The target was a DUF370 domain-containing protein from Clostridia, with this sequence: MALSEKYTSNWSYMYVHIGSDISVPAHWIIGIFDCDQITLSKESVRFIAEAEASNRLNWLTNRVPRSVVVTMDRVYFTPVTTATLRARCYGAKR

The starting design was a minibinder of 88 residues: QNNFVFKTDDGAEFYGSKDFVIHKKALKEKLRSDPTFFRSFKDLFRSLALLLAKKGEPKFAKKAEEVDSMSPDEVLEVFIEIMMKLAQ

The two are predicted to dock like this:
Amino acid sequence: MALSEKYTSNWSYMYVHIGSDISVPAHWIIGIFDCDQITLSKESVRFIAEAEASNRLNWLTNRVPRSVVVTMDRVYFTPVTTATLRARCYGAKR
Amino acid sequence: QNNFVFKTDDGAEFYGSKDFVIHKKALKEKLRSDPTFFRSFKDLFRSLALLLAKKGEPKFAKKAEEVDSMSPDEVLEVFIEIMMKLAQ
């Protein structure tokens, strides 16, 4: 059995808390984007609308969201800042 | 530090700044394997390319026009360039 390969793979399955009671495996995360940067245009609204139309959009806050987390399966709006989420991804790697 | 690249122990490569994080391998595979996601991602691409053009990189307006003729791999590479420049 190749223990070194399994050990490395197990490390990459660390969870990242992305808001509310939701944590996702770090390797599921495709991208994390600042809401102020990506909600300013009609094109960005269409990207979000497509996720909503396919029932893959989760709103993790009733307040103004700070980040959009895109995963392999769905998109999350979260009150956690991009800087905080980045630090959590970085810590999950270590 | 606004821009960084780091790798996990299993070889996942992340590009990031204070404004974004991208898991390059995961994004590449999603763009290649999911045509609905790829189509909608092109809308996100256009939005950010046009924003960058307004911020002093006018050549990216042409990239926004060209995105429908680009492969998933080309879209990924130019998208990373756009995001890195927006973070500067």

At the center of the site, the binder's third strand paired with the target's backbone at Ile30 and Ile32. Beside it, the binder's helices covered a hydrophobic patch formed by the target's Ile30, Phe33, Phe47 and Val70, with a polar rim that included Gln37, Ser44 and Glu50. The binder's first strand lay against the target helix carrying Arg86, Tyr90 and Lys93. All structures and binding outcomes here were computed rather than measured.

Once the threonine 8 to lysine variant was considered, binding was expected to stay level with the starting design, our current lead. Thr8, on the binder's first strand, had rested against the target's Trp11. Lysine kept that contact, reached the target's Lys93 and hydrogen-bonded to its Tyr90 backbone. Contacts along the binder's second helix slipped, perhaps offsetting those additions.

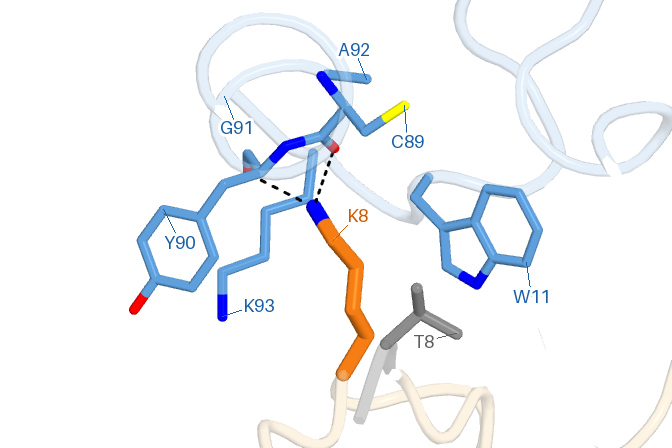
Threonine 8 (gray) to lysine (orange), with target residues in blue, including Trp11, Tyr90 and Lys93. Here and below, any dashes link polar atoms that lie close in one sampled model; the text goes by what most predictions agree on, which may be fewer bonds.

Per the model, phenylalanine 37 to tyrosine probably lowered affinity. Phe37, on the binder's second helix, had nestled against the target's Phe47 and Val70. The variant could not be placed reliably, so its contacts were unknown, but burying a hydroxyl in that greasy patch would plausibly be costly.

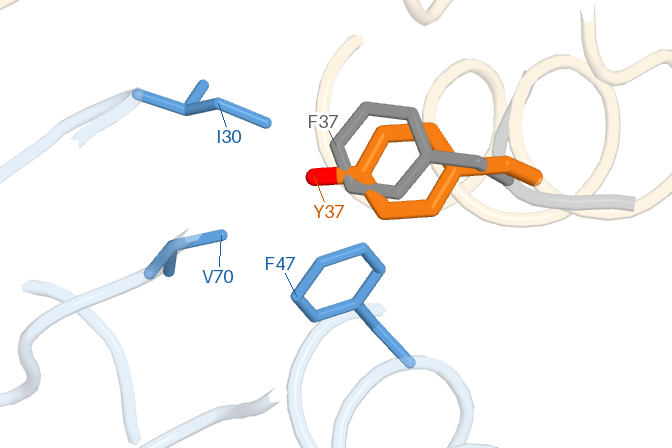
Phenylalanine 37 to tyrosine, with the target's Ile30, Phe47 and Val70.

Phenylalanine 4 to tyrosine gave a binder predicted to be on par with the current lead. Either ring, projecting from the first strand, lay against the target's Arg86, and tyrosine added a hydrogen bond to it. Such a bond may gain little when water can satisfy both partners.

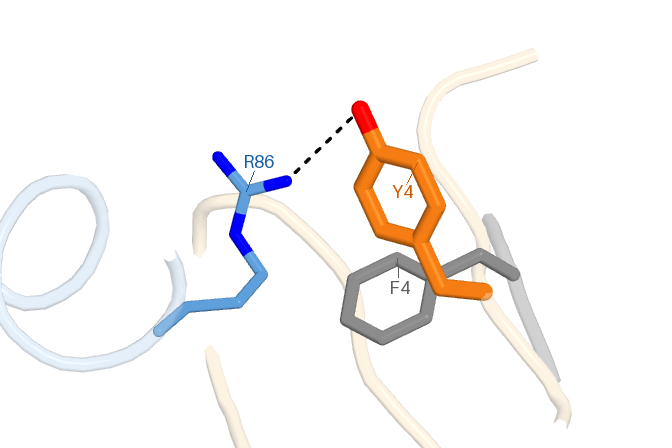
Phenylalanine 4 to tyrosine, beside the target's Arg86.

Next to be evaluated was histidine 23 to asparagine, and the result was a tighter predicted binder, which became the current lead. Both residues, on the binder's third strand, hydrogen-bonded to the target's backbone at Ile29 and Ile30. Asparagine gave up contact with the target's His27, while the binder's Lys30 settled against the target's Met72. The smaller amide may have made the same bonds with less crowding.

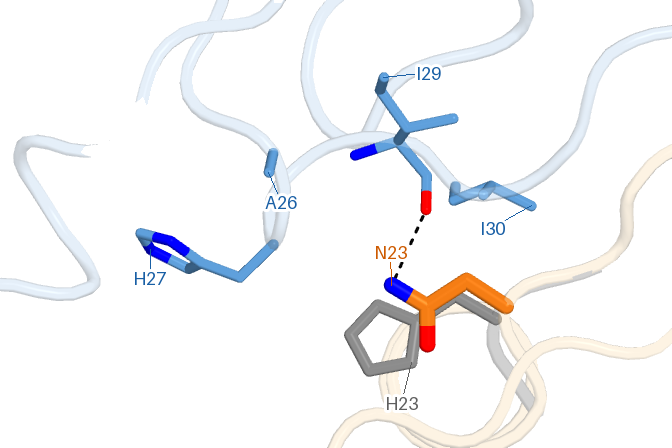
Histidine 23 to asparagine, with the target's His27, Ile29 and Ile30.

Taken on its own, asparagine 23 to glutamate appeared in the model to disfavor binding strongly. The backbone pairing with the target's Ile30 survived, but the packing against it and the hydrogen bond to Ile29 disappeared. Unlike histidine and asparagine, a charged glutamate side chain cannot donate a hydrogen bond to a backbone carbonyl, which likely contributed to the large penalty.

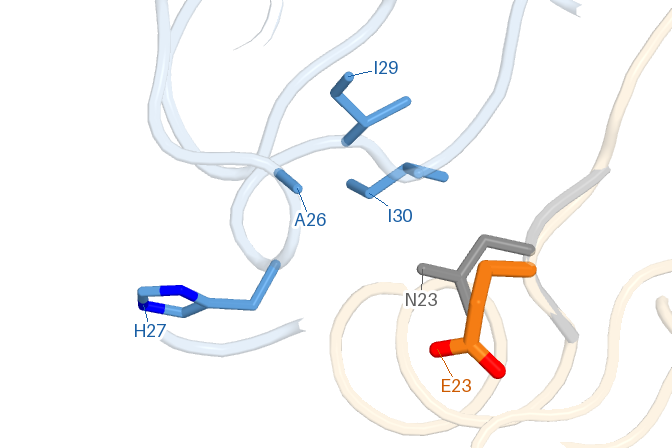
Asparagine 23 to glutamate, with the target's His27, Ile29 and Ile30.

For phenylalanine 6 to tyrosine, the computed effect on binding was unfavorable. This first-strand residue leaned on the target's Tyr90 both before and after the mutation, so the contacts did not explain the loss.

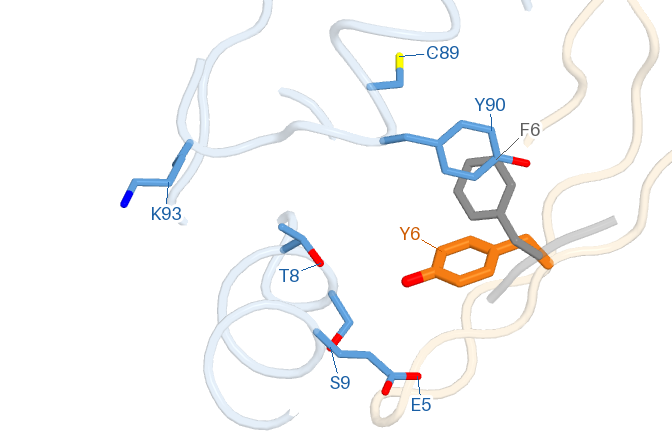
Phenylalanine 6 to tyrosine, near the target's Cys89, Tyr90 and Lys93.

With phenylalanine 4 to glutamate in place, binding was expected to match the current lead. The ring's contact with the target's Arg86 vanished, and glutamate only grazed its Tyr90, while the binder's Phe14 met the target's Cys89. Apparently, position 4 did not need an aromatic ring.

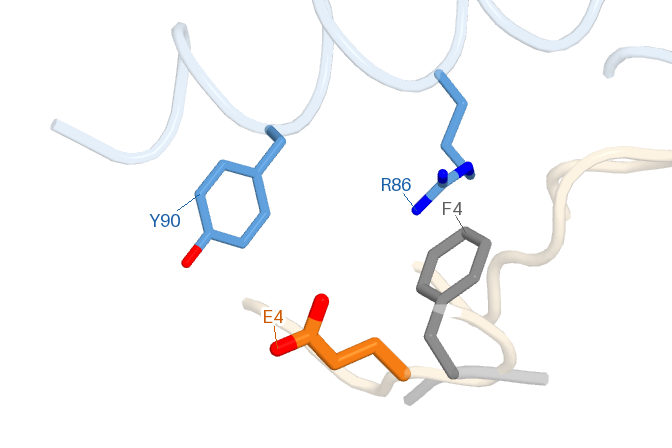
Phenylalanine 4 to glutamate, with the target's Arg86 and Tyr90.

According to the model, threonine 8 to glutamate probably reduced affinity. In the current lead, Thr8 only brushed the target's Lys93, whereas glutamate lay against its Trp11. An acid near a lysine might have looked attractive, but no salt bridge appeared, and the contacts offered no clear reason for the decline.

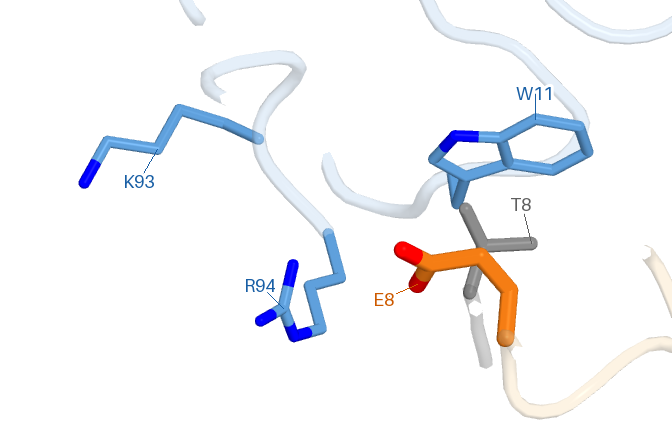
Threonine 8 to glutamate, with the target's Trp11, Lys93 and Arg94.

Phenylalanine 6 to glutamate gave a binder predicted to be looser than the current lead. Glutamate still touched the target's Tyr90, but the backbone hydrogen bond from the binder's Ser17 to the target's Arg86 was lost. Together with the tyrosine variant, this suggested that position 6 preferred a wholly nonpolar side chain.

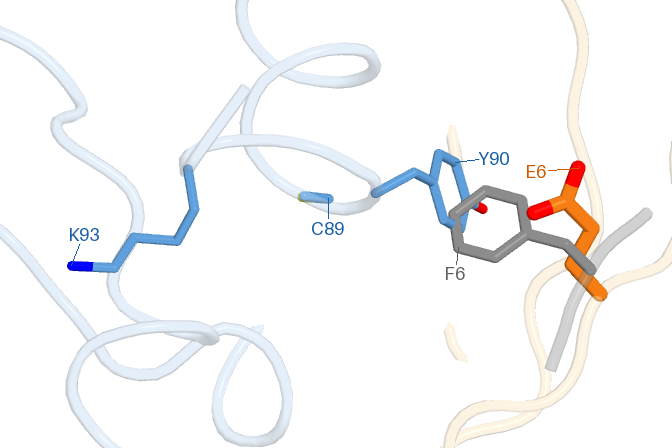
Phenylalanine 6 to glutamate, near the target's Cys89, Tyr90 and Lys93.

When lysine 30 to alanine was evaluated, the modelled binding was weaker. From the binder's first helix, Lys30 had stretched across the target's Ile30 and Met72 and hydrogen-bonded to the Met72 backbone. Alanine scarcely reached Ile30. Lysine seemed to serve twice over, with its hydrocarbon stem providing packing and its amine a polar anchor.

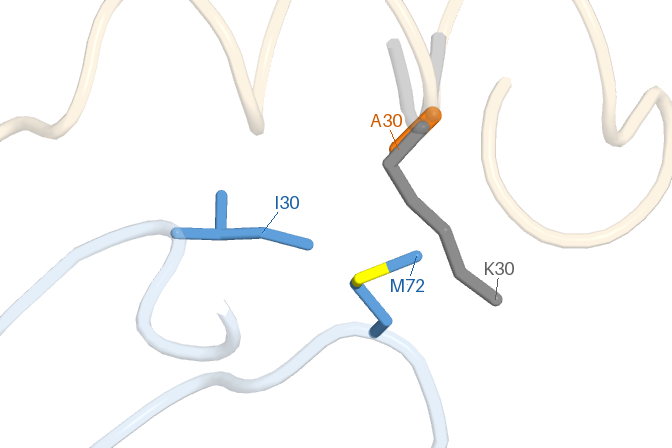
Lysine 30 to alanine, with the target's Ile30 and Met72.

By itself, aspartate 19 to histidine appeared to disfavor binding in the prediction. This binder loop residue kept its backbone pairing with the target's Asp34, and histidine replaced a close approach of negative charges with a hydrogen bond. That looked helpful locally. Although the binder's Asp43 lost touch with the target's Glu43, the contacts left the outcome largely unexplained.

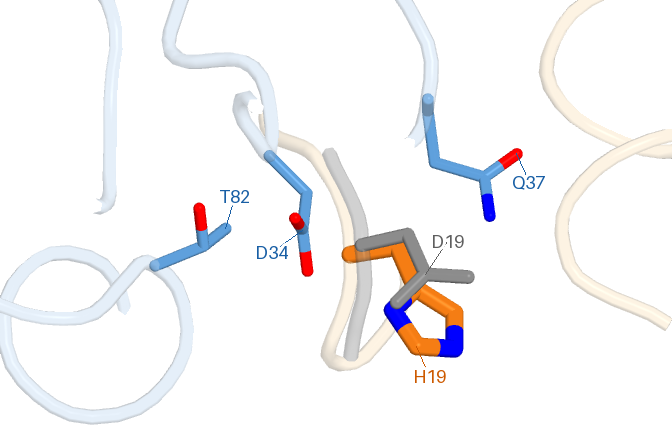
Aspartate 19 to histidine, with the target's Asp34, Gln37 and Thr82.

For leucine 48 to glutamine, the computed effect on binding was favorable, and the mutation joined Asn23 in the current lead. Leu48, on the binder's second helix, had made no lasting contact with the target. Glutamine hydrogen-bonded to the target's Gln37 and touched its Ile38, and the binder's Leu51 also met Gln37. A polar tip apparently let this position engage the rim.

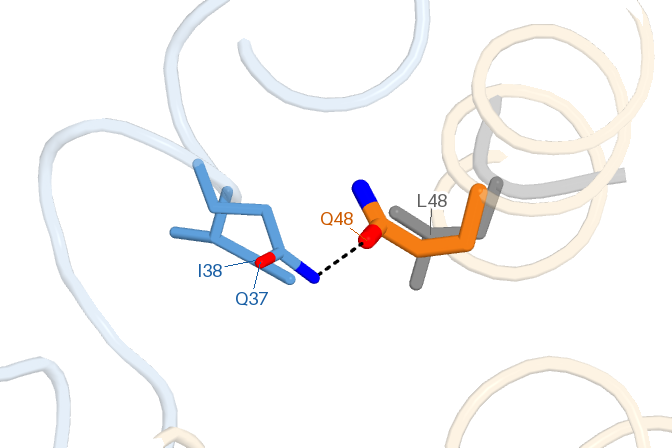
Leucine 48 to glutamine, beside the target's Gln37 and Ile38.

Once phenylalanine 14 to isoleucine was introduced, binding was expected to stay level with the current lead. This second-strand residue exchanged a glancing contact with the target's Ala26 for packing against its Trp11. The binder's Asn23 also lost its bond to the target's Ile29, so gains and losses may have balanced.

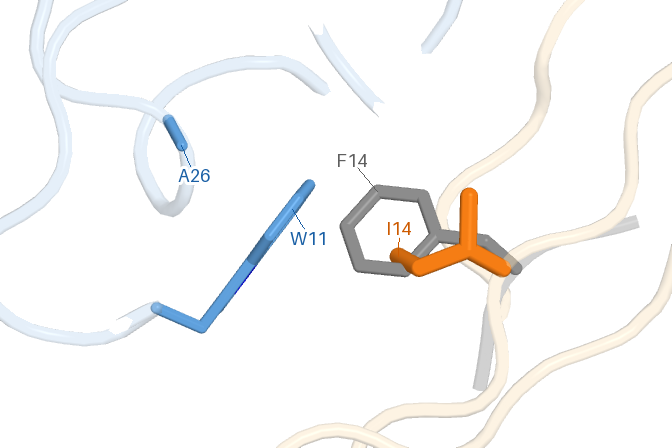
Phenylalanine 14 to isoleucine, with the target's Trp11 and Ala26.

Per the model, glutamine 48 to valine probably lowered affinity. The hydrogen bond to the target's Gln37 and the contact with its Ile38 both disappeared. Like leucine before it, valine found no stable partner, supporting the idea that this position needed reach and polarity.

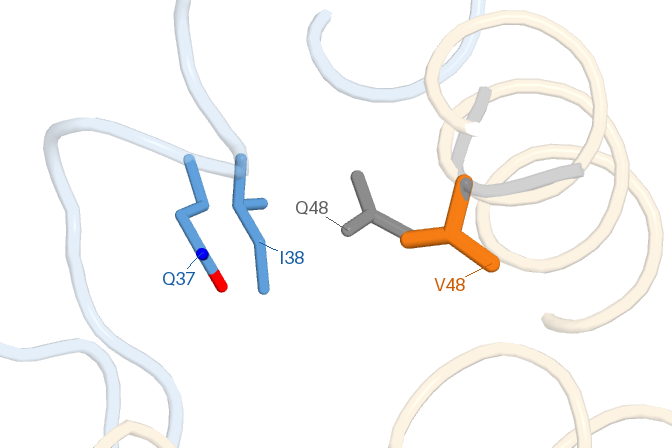
Glutamine 48 to valine, beside the target's Gln37 and Ile38.

Glutamine 48 to arginine gave a binder predicted to be comparable to the current lead, which kept its glutamine. Arginine still hydrogen-bonded to the target's Gln37, through that residue's backbone. Another long, polar side chain could apparently fill the role.

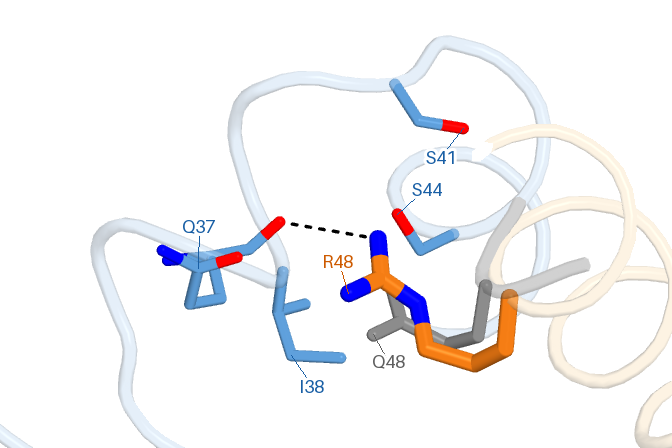
Glutamine 48 to arginine, with the target's Gln37, Ile38, Ser41 and Ser44.

Next to be evaluated was serine 47 to glycine, and the resulting binder was modelled as tighter, becoming the current lead. Ser47, on the second helix, had rested against the target's Ser44, which glycine merely skimmed. The binder's Ser40 and Phe41 now met the target's Phe47, and its Leu44 met the target's Ser44. Removing the side chain may have let the helix seat better, outweighing the lost salt bridge between the binder's Asp43 and the target's Arg46.

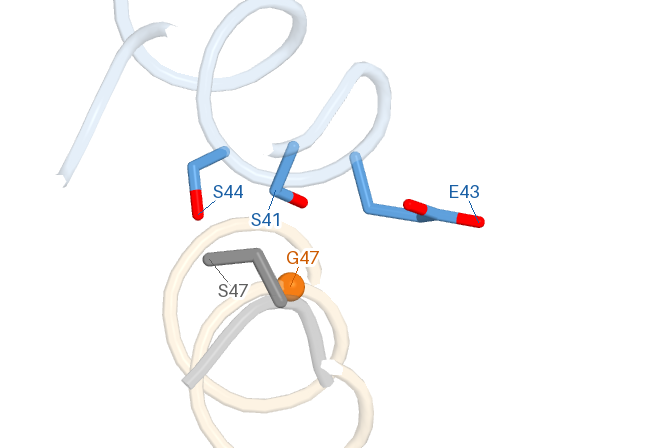
Serine 47 to glycine, facing the target's Ser41, Glu43 and Ser44.

Taken alone, serine 40 to arginine appeared neutral for predicted binding, and serine stayed. Both residues, on the second helix, touched the target's Phe47 and Glu50, and arginine added a salt bridge to Glu50. It also approached the target's positive Arg56, and some nearby hydrophobic packing was lost, either of which could have cancelled the benefit.

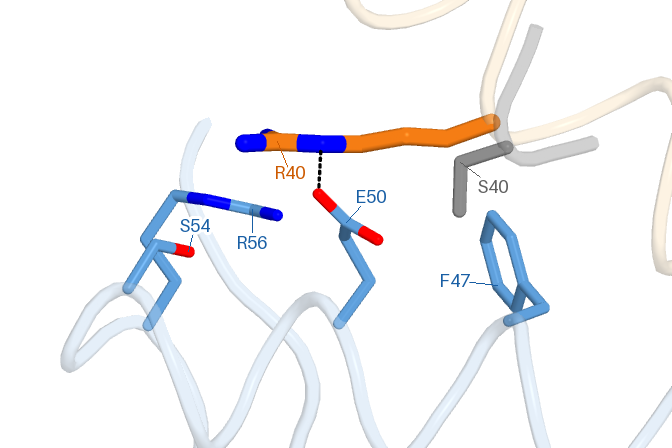
Serine 40 to arginine, with the target's Phe47, Glu50 and Arg56.

For glutamine 48 to glutamate, the computed effect on binding was neutral, and glutamine was retained. In the current lead, Gln48 hydrogen-bonded to the target's Gln37 and Ser44, and glutamate did the same. Hydrogen bonding seemed to matter more here than charge.

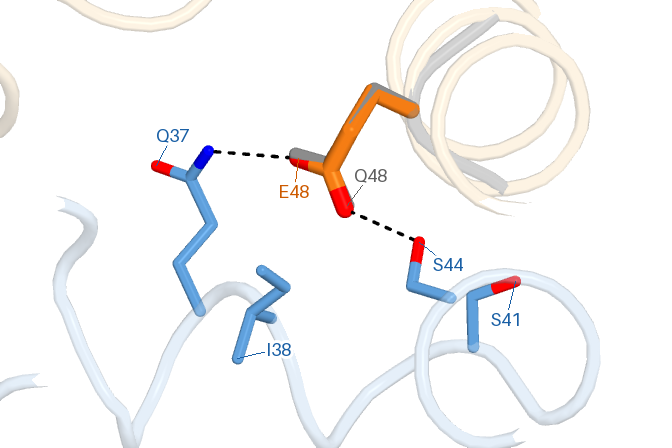
Glutamine 48 to glutamate, with the target's Gln37, Ile38, Ser41 and Ser44.

The best design overall carried histidine 23 to asparagine, leucine 48 to glutamine and serine 47 to glycine. It was predicted to bind far better than the starting design, with a confidently modelled interface, and this was its sequence: QNNFVFKTDDGAEFYGSKDFVINKKALKEKLRSDPTFFRSFKDLFRGQALLLAKKGEPKFAKKAEEVDSMSPDEVLEVFIEIMMKLAQ

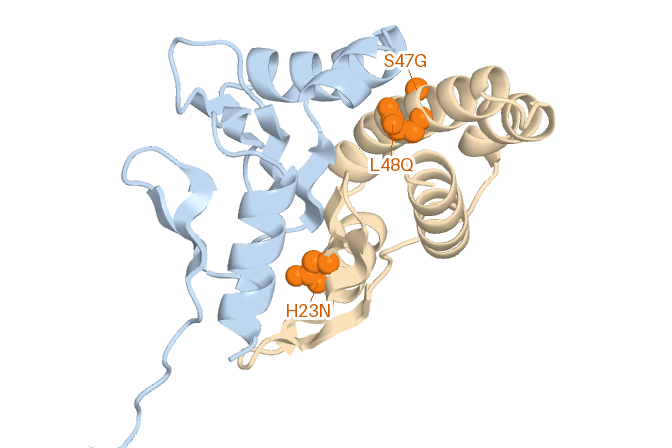
The whole final complex, with the target in pale blue, the binder in pale orange and side chains that differ from the start as orange spheres.

So what did this target want from a binder? The predictions favored a strand paired with the target's backbone at Ile30 and Ile32, with a compact hydrogen-bond donor, asparagine, at binder position 23. They favored keeping the binder's Phe6 against the target's Tyr90, its Phe37 against the target's Phe47 and Val70, and its Lys30 reaching to the target's Met72. Along the second helix, they preferred glycine at 47 and a long polar side chain at 48, where glutamine, arginine and glutamate all engaged the target's Gln37. The binder's Phe20, Ile22, Leu44, Phe79 and Met83 surrounded the target's Phe33, although no variant tested them.

The predictions argued against glutamate at binder position 23 above all, and also against glutamate at 6 or 8, tyrosine at 6 or 37, histidine at 19, alanine at 30, and leucine or valine at 48. Positions 4, 14 and 40 tolerated the mutations tried, but an added hydrogen bond at 4 or salt bridge at 40 was not enough to improve predicted binding.